The target was GDP-mannose pyrophosphatase from a Chlorobiota bacterium.

Target sequence: MESFPLRRISTVQLARNPYWEYWLDTYSLRDGREQPYYFVHTRGSVMIIPITEDGSLVMVRQFRYLWQRESIEFPGGGIPEGATPEQQAHRELQEEAGYAAGILERIGEYNPMNGVTDERCHVYVARQLHPVAKADDPVEETAPLLVTTEELVARIADGTIWDGMTLAAWALFSAQRER

Starting minibinder: RRRFRYSGHSKKTKLMVLPAMAPSIDAYRERLDQFEKSGGDKDPQRLKRMRENLKFMIDQYEEILEELAR

Predicted complex (target, then binder):
Amino acid sequence: MESFPLRRISTVQLARNPYWEYWLDTYSLRDGREQPYYFVHTRGSVMIIPITEDGSLVMVRQFRYLWQRESIEFPGGGIPEGATPEQQAHRELQEEAGYAAGILERIGEYNPMNGVTDERCHVYVARQLHPVAKADDPVEETAPLLVTTEELVARIADGTIWDGMTLAAWALFSAQRER
Amino acid sequence: RRRFRYSGHSKKTKLMVLPAMAPSIDAYRERLDQFEKSGGDKDPQRLKRMRENLKFMIDQYEEILEELAR
């Protein structure tokens, strides 16, 4: 059904930091009542699924401050001002995992938390991988690792892989492979 | 189906990744050593995480080497 869109009446930025902005819209319901909507705005993000010729996956292991927990994830990150999603995907793959890709293919997108943010995560598959020098940062202590598809599925099933953006990227990729 | 392998990674993939893994482990070990010498015991949670991460890197490297040697 093509629904009648809820009309935005006003929009104001409540706060900002180097990574995202916090906004409040006021919008009208179909019956004329006005409602607030608080949300986080970002410039978007990328997530990269790096695949070797035999189908092995390159992932990264890193500590996540908010959960105080180790996480195994696909490489990815926010898109800075002035960068395209493709440029950022190449950059994040090199910085986090230590690889360059001969082929970088955009396979789709998702919203990681659609009730909270307007974020658009662009998902890429990276092929023809070449190791490159990884810039190590004491604050970002990532450790790249090589994972088979079977191991990935097992680590999702037992909760070792718990990052929602990684799970969503894998779901998108897996669903397209079966078509 | 035979598209997935339960025995790990192909020989070509192992040969592609191994040359970068050892230097990465050495660099991380050196960084851990420097952290320990500079008062790392005052941040025991970070010290523990760095040790676990190094062990993880070494275990993965050794597993790949063993599989390649077969």

All structures and binding outcomes described here were computed by a prediction model rather than measured.

The first variant carried R31T/R46Y, which the model said weakened the interface. The swaps removed a positive charge from each of the binder's two helices. Neither the starting design nor the variant could be placed reliably on the target, so no contact explained the loss. The start remained the parent, the best design so far.

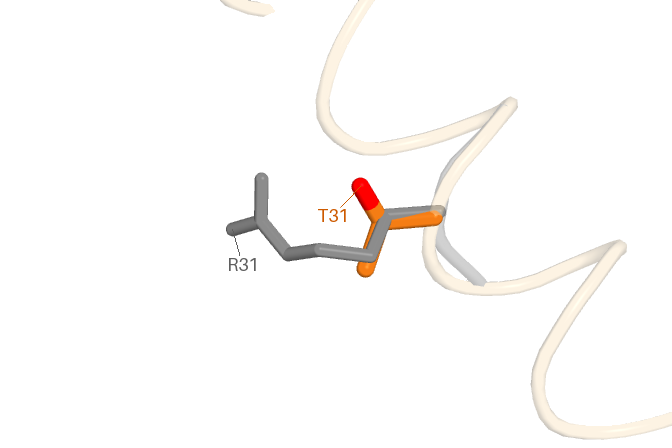
R31T, with the old binder overlaid on the new pose, the old side chain gray and the new orange; target residues, otherwise blue, are too distant to appear. Only one of the repeated predictions is pictured each time, with dashes for its possible hydrogen bonds; the text follows the consensus of the predictions, so the two can differ.

The predicted effect of N53I on binding was detrimental. A polar amide in the binder's second helix became a branched hydrocarbon, but the pose stayed too uncertain to suggest a cause.

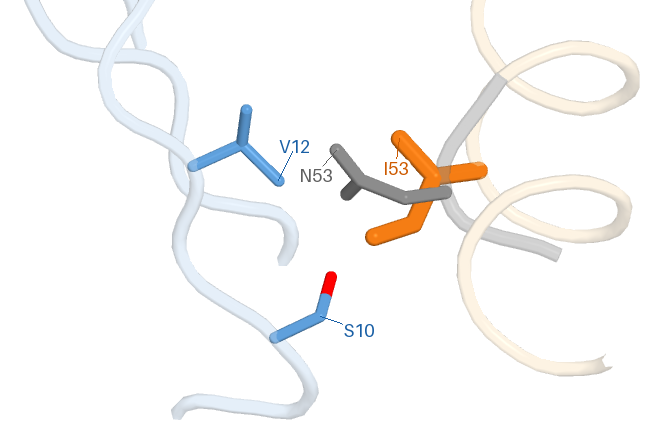
N53I near target Ser10 and Val12, with the old binder overlaid on the new pose.

G8M yielded a binder expected to grip the target less firmly than the parent. Replacing a loop glycine restricts the backbone, although without a dependable pose the reason remained unknown.

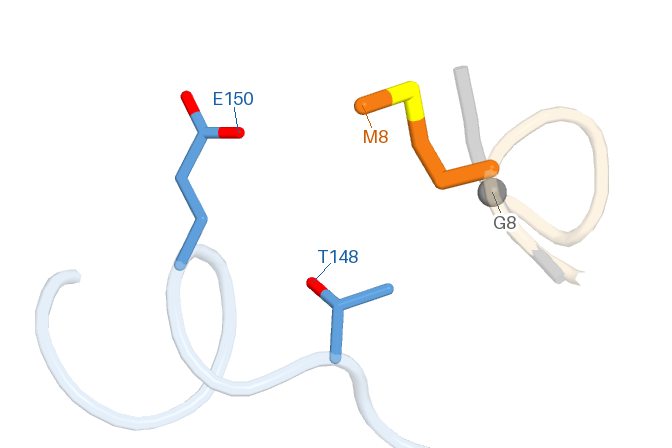
G8M beside target Thr148 and Glu150.

Following R1M/R5D, the binder was predicted to bind far more strongly, and this variant became the parent. A defined pose emerged, with binder Met1 resting against target Thr160 and binder Asp5 just grazing target Glu151. Thinning the cluster of arginines at the binder's N-terminus may have eased its approach to target Arg155, but neither swap could be credited alone.

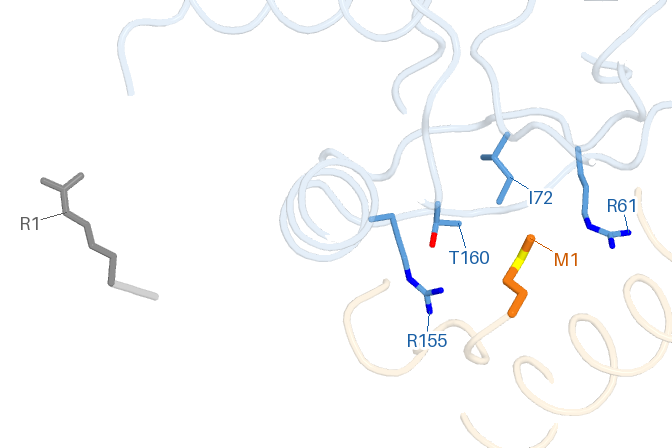
R1M with target Arg61, Ile72, Arg155 and Thr160, the old binder overlaid on the new pose.

If tested, F4V was expected to come out far behind the parent. Binder Phe4 had nestled among target Ile72, Leu145, Val147, Glu151 and Arg155, and with valine the pose became unreliable. The smaller side chain probably could not cover this patch of hydrophobic residues and the carbon stems of charged ones.

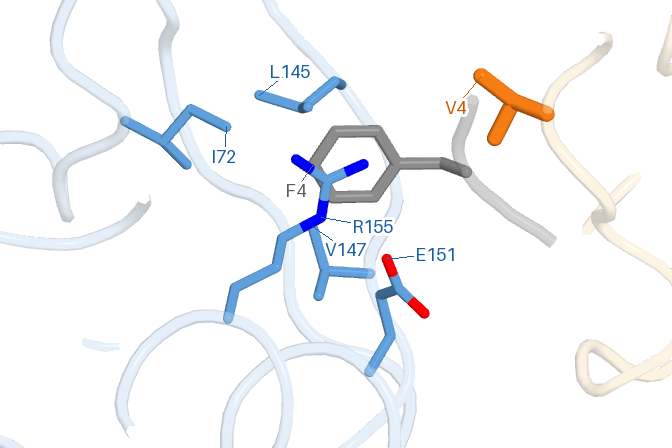
F4V among target Ile72, Leu145, Val147, Glu151 and Arg155.

The model said Q60N greatly weakened the interface. From the second helix, binder Gln60 had hydrogen-bonded to the backbone of target Pro144 and Leu146 while lying against Leu145. Asparagine left no trustworthy pose. It offers the same amide on a chain one carbon shorter, which suggested that reach mattered.

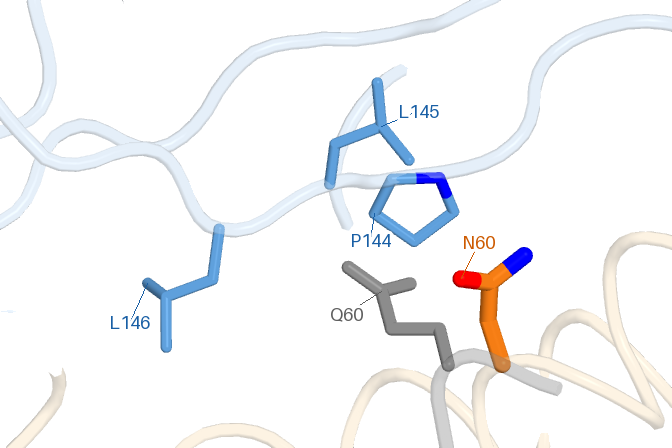
Q60N beside target Pro144, Leu145 and Leu146.

The computed effect of Y28K on binding was favorable, and the swap was carried forward. In the binder's first helix, Tyr28 had only brushed target Glu141. Lysine hydrogen-bonded to the backbone of target Thr142 and leaned on Ala143, while binder Met57 gained contact with target Pro144. A flexible chain tipped with an amine seemed better able than a rigid ring to find a backbone carbonyl.

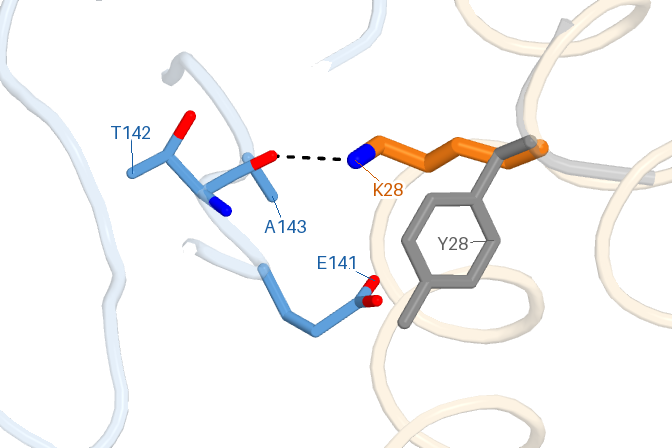
Y28K with target Glu141, Thr142 and Ala143.

A20V yielded a binder predicted to hold the target far less firmly than the parent. Ala20, in the binder's first helix, had touched target Pro131, and valine also met Gly98 and Tyr99. However, binder Arg2 lost its salt bridge to target Glu151 and its backbone hydrogen bond to target Arg155. Extra bulk in a close-fitting spot may have shifted the binder at the expense of distant contacts.

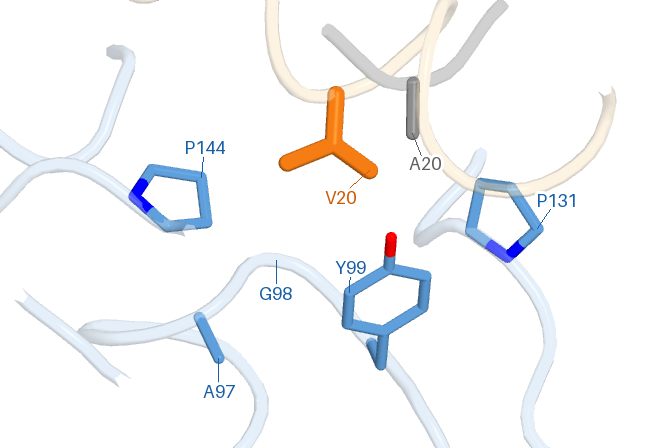
A20V near target Gly98, Tyr99 and Pro131.

Following R2E/A20V, the modelled binding was weaker than the parent's. Binder Arg2 had paired with target Glu151 and Asp158 while sitting near the like-charged Arg155. Glutamate reversed the arrangement, pairing with Arg155 but facing repulsion from Asp158. Binder Val20 made the same contacts as in the previous variant. The loss was smaller than with A20V alone, so the charge reversal may have partly offset the valine.

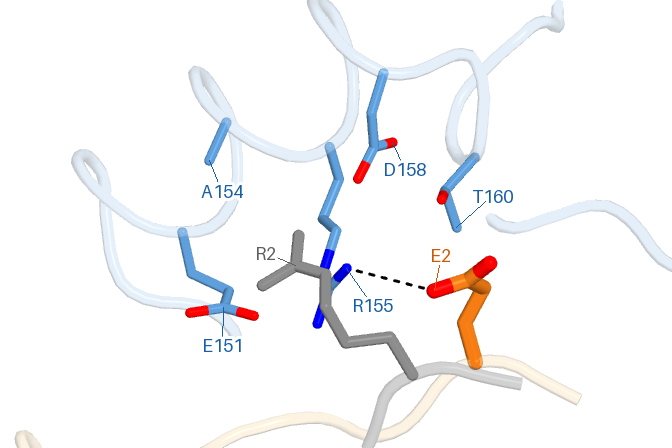
R2E with target Glu151, Arg155, Asp158 and Thr160.

In a test, M50Q/N53Q was expected to finish about level with the parent, which was retained. Binder Gln50 hydrogen-bonded to target Glu141, where methionine had made no lasting contact. Binder Gln53 kept asparagine's bond to the Glu141 backbone and touched target Ala143, but gave up a bond to target Arg61. Binder Lys28 also lost target Thr142 and Ala143, and binder Arg2 its salt bridge to target Glu151. Gains and losses apparently cancelled.

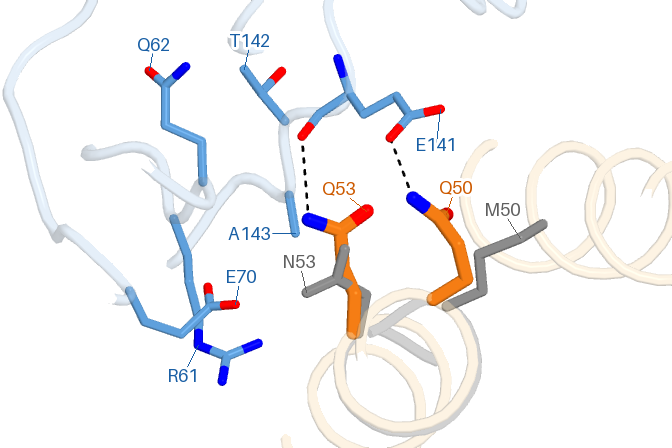
M50Q/N53Q near target Arg61, Glu141, Thr142 and Ala143.

According to the model, Q60V severely weakened the interface. Valine's short side chain cannot form hydrogen bonds, and it made no persistent contact with the target's Pro144 to Leu146 strand. Binder Thr13 also lost its hydrogen bond to target Thr52, and binder Lys28 its contact with target Ala143. This again pointed to a need for glutamine's length and polar tip.

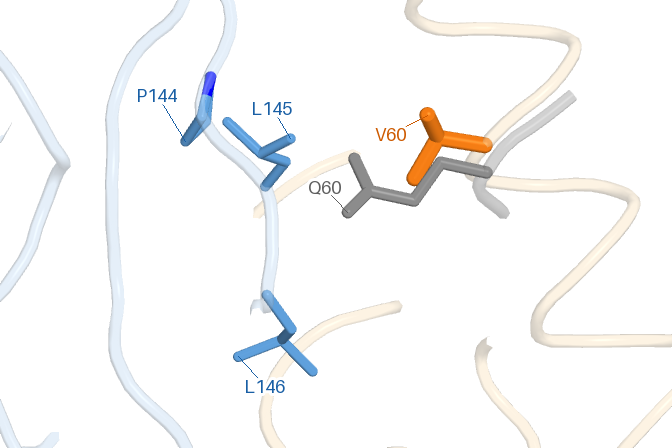
Q60V beside target Pro144, Leu145 and Leu146.

The predicted effect of V17E/M50I on binding was strongly detrimental. Binder Val17 had rested on target Leu146, whereas binder Met50 had no regular partner, and the variant could not be placed with confidence. Putting a charge against leucine was the likelier cause, though the swaps were not separated.

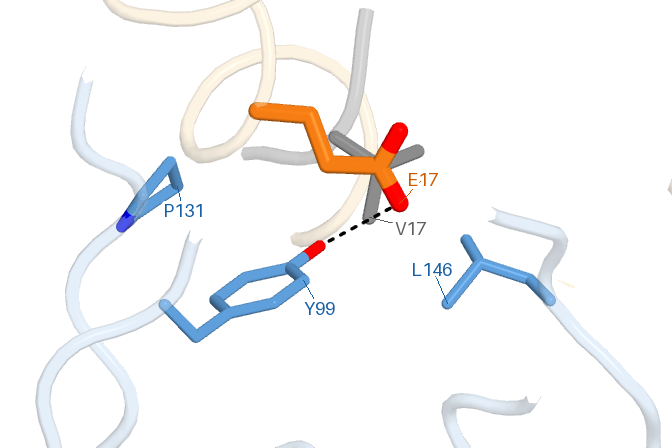
V17E with target Tyr99, Pro131 and Leu146.

P19A/S24R yielded a binder computed to grip more firmly, and it became the parent. Binder Ser24 had only skimmed target Pro144, whereas the longer arginine hydrogen-bonded to the backbone of target Glu96. Binder position 19 made no stable contact before or after, but removing proline may have steadied the first helix. Either swap could have contributed. Elsewhere, binder Thr13 gained contact with target Asp54, and binder Lys28 lost target Ala143.

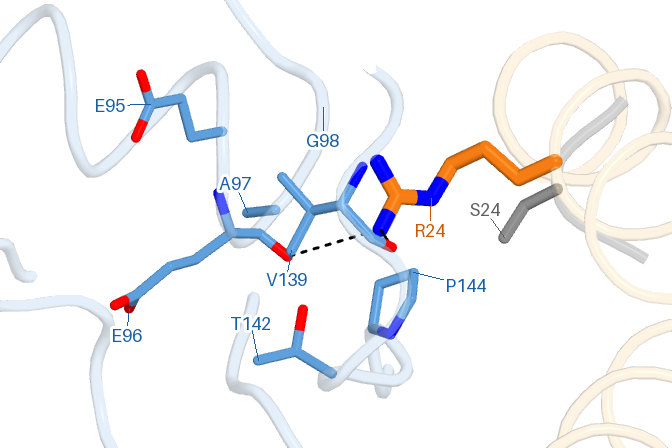
S24R near target Glu95, Glu96 and Pro144.

Following D5R/Q60Y, the binder was expected to bind far more weakly. Binder Tyr60 still met target Leu145 and bonded to the Leu146 backbone, but lost the bond to Pro144. Binder Arg5 engaged target Glu151 more closely than aspartate had, and neighboring contacts rearranged: target Thr160 met binder Arg3 and Phe4 instead of Met1, and binder Arg2 lost its backbone bond to target Arg155. The bulky ring, the restored positive charge or both could have been responsible.

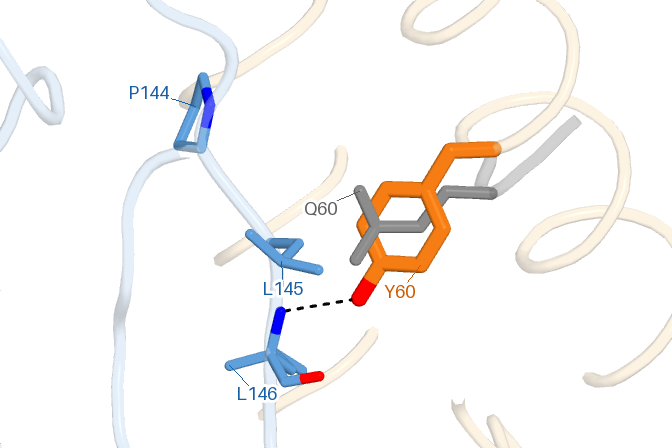
Q60Y beside target Pro144, Leu145 and Leu146.

If tested, V17A/M21L was predicted to come out ahead of the parent, and both swaps were kept. In the binder's first helix, Ala17 preserved valine's contact with target Leu146, while Leu21 settled against target Pro144, where methionine had found no steady partner. Binder Tyr6 and Ala19 gained contacts with target Leu146 and Pro131, respectively, as binder Met1 and Arg31 lost target Ile72 and Pro138. Together, the swaps may have seated the helix more snugly.

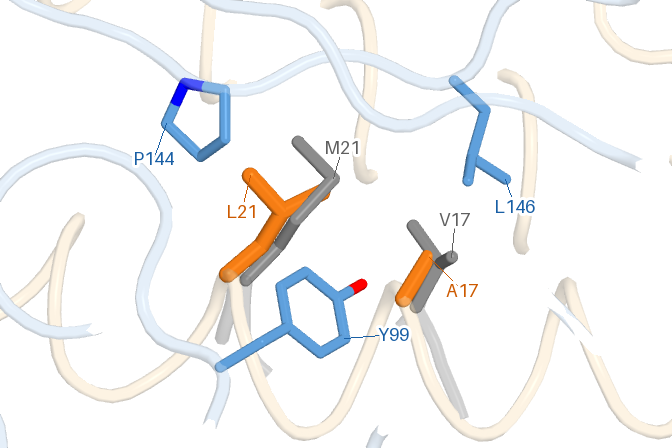
V17A/M21L with target Tyr99, Pro144 and Leu146.

That variant was the best overall. It carried R1M/R5D/V17A/P19A/M21L/S24R/Y28K and was predicted to bind far better than the start, with a confidently modelled interface.

Final sequence: MRRFDYSGHSKKTKLMALAALAPRIDAKRERLDQFEKSGGDKDPQRLKRMRENLKFMIDQYEEILEELAR

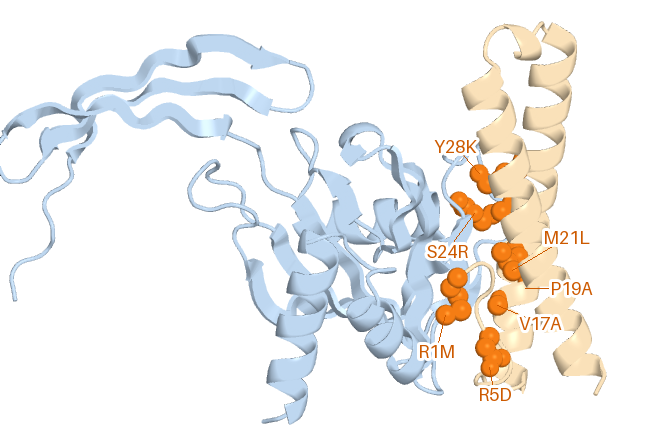
The final complex, with the target pale blue, the binder pale orange and side chains that differ from the start shown as orange spheres.

The predictions favored a binder built around the target strand from Ala143 to Val147. The clearest requirements were a large hydrophobic side chain at binder position 4, where phenylalanine covered the patch around target Ile72 and Leu145, and glutamine at binder position 60, long enough to hydrogen-bond to the strand's backbone.

Along the binder's first helix, the favored design had small nonpolar residues at 17 and 20, alanine in place of proline at 19, and leucine at 21 against target Pro144. Long, positively charged side chains at binder positions 24 and 28 reached the target backbone around Glu96 and Thr142. Of these positions, only 20 and 28 were changed in isolation.

The predictions also favored a binder N-terminus with less positive charge. They argued against shrinking binder Phe4, replacing Gln60 or enlarging Ala20, even when that added local contacts, and, less certainly, against placing a charge at binder position 17 opposite target Leu146.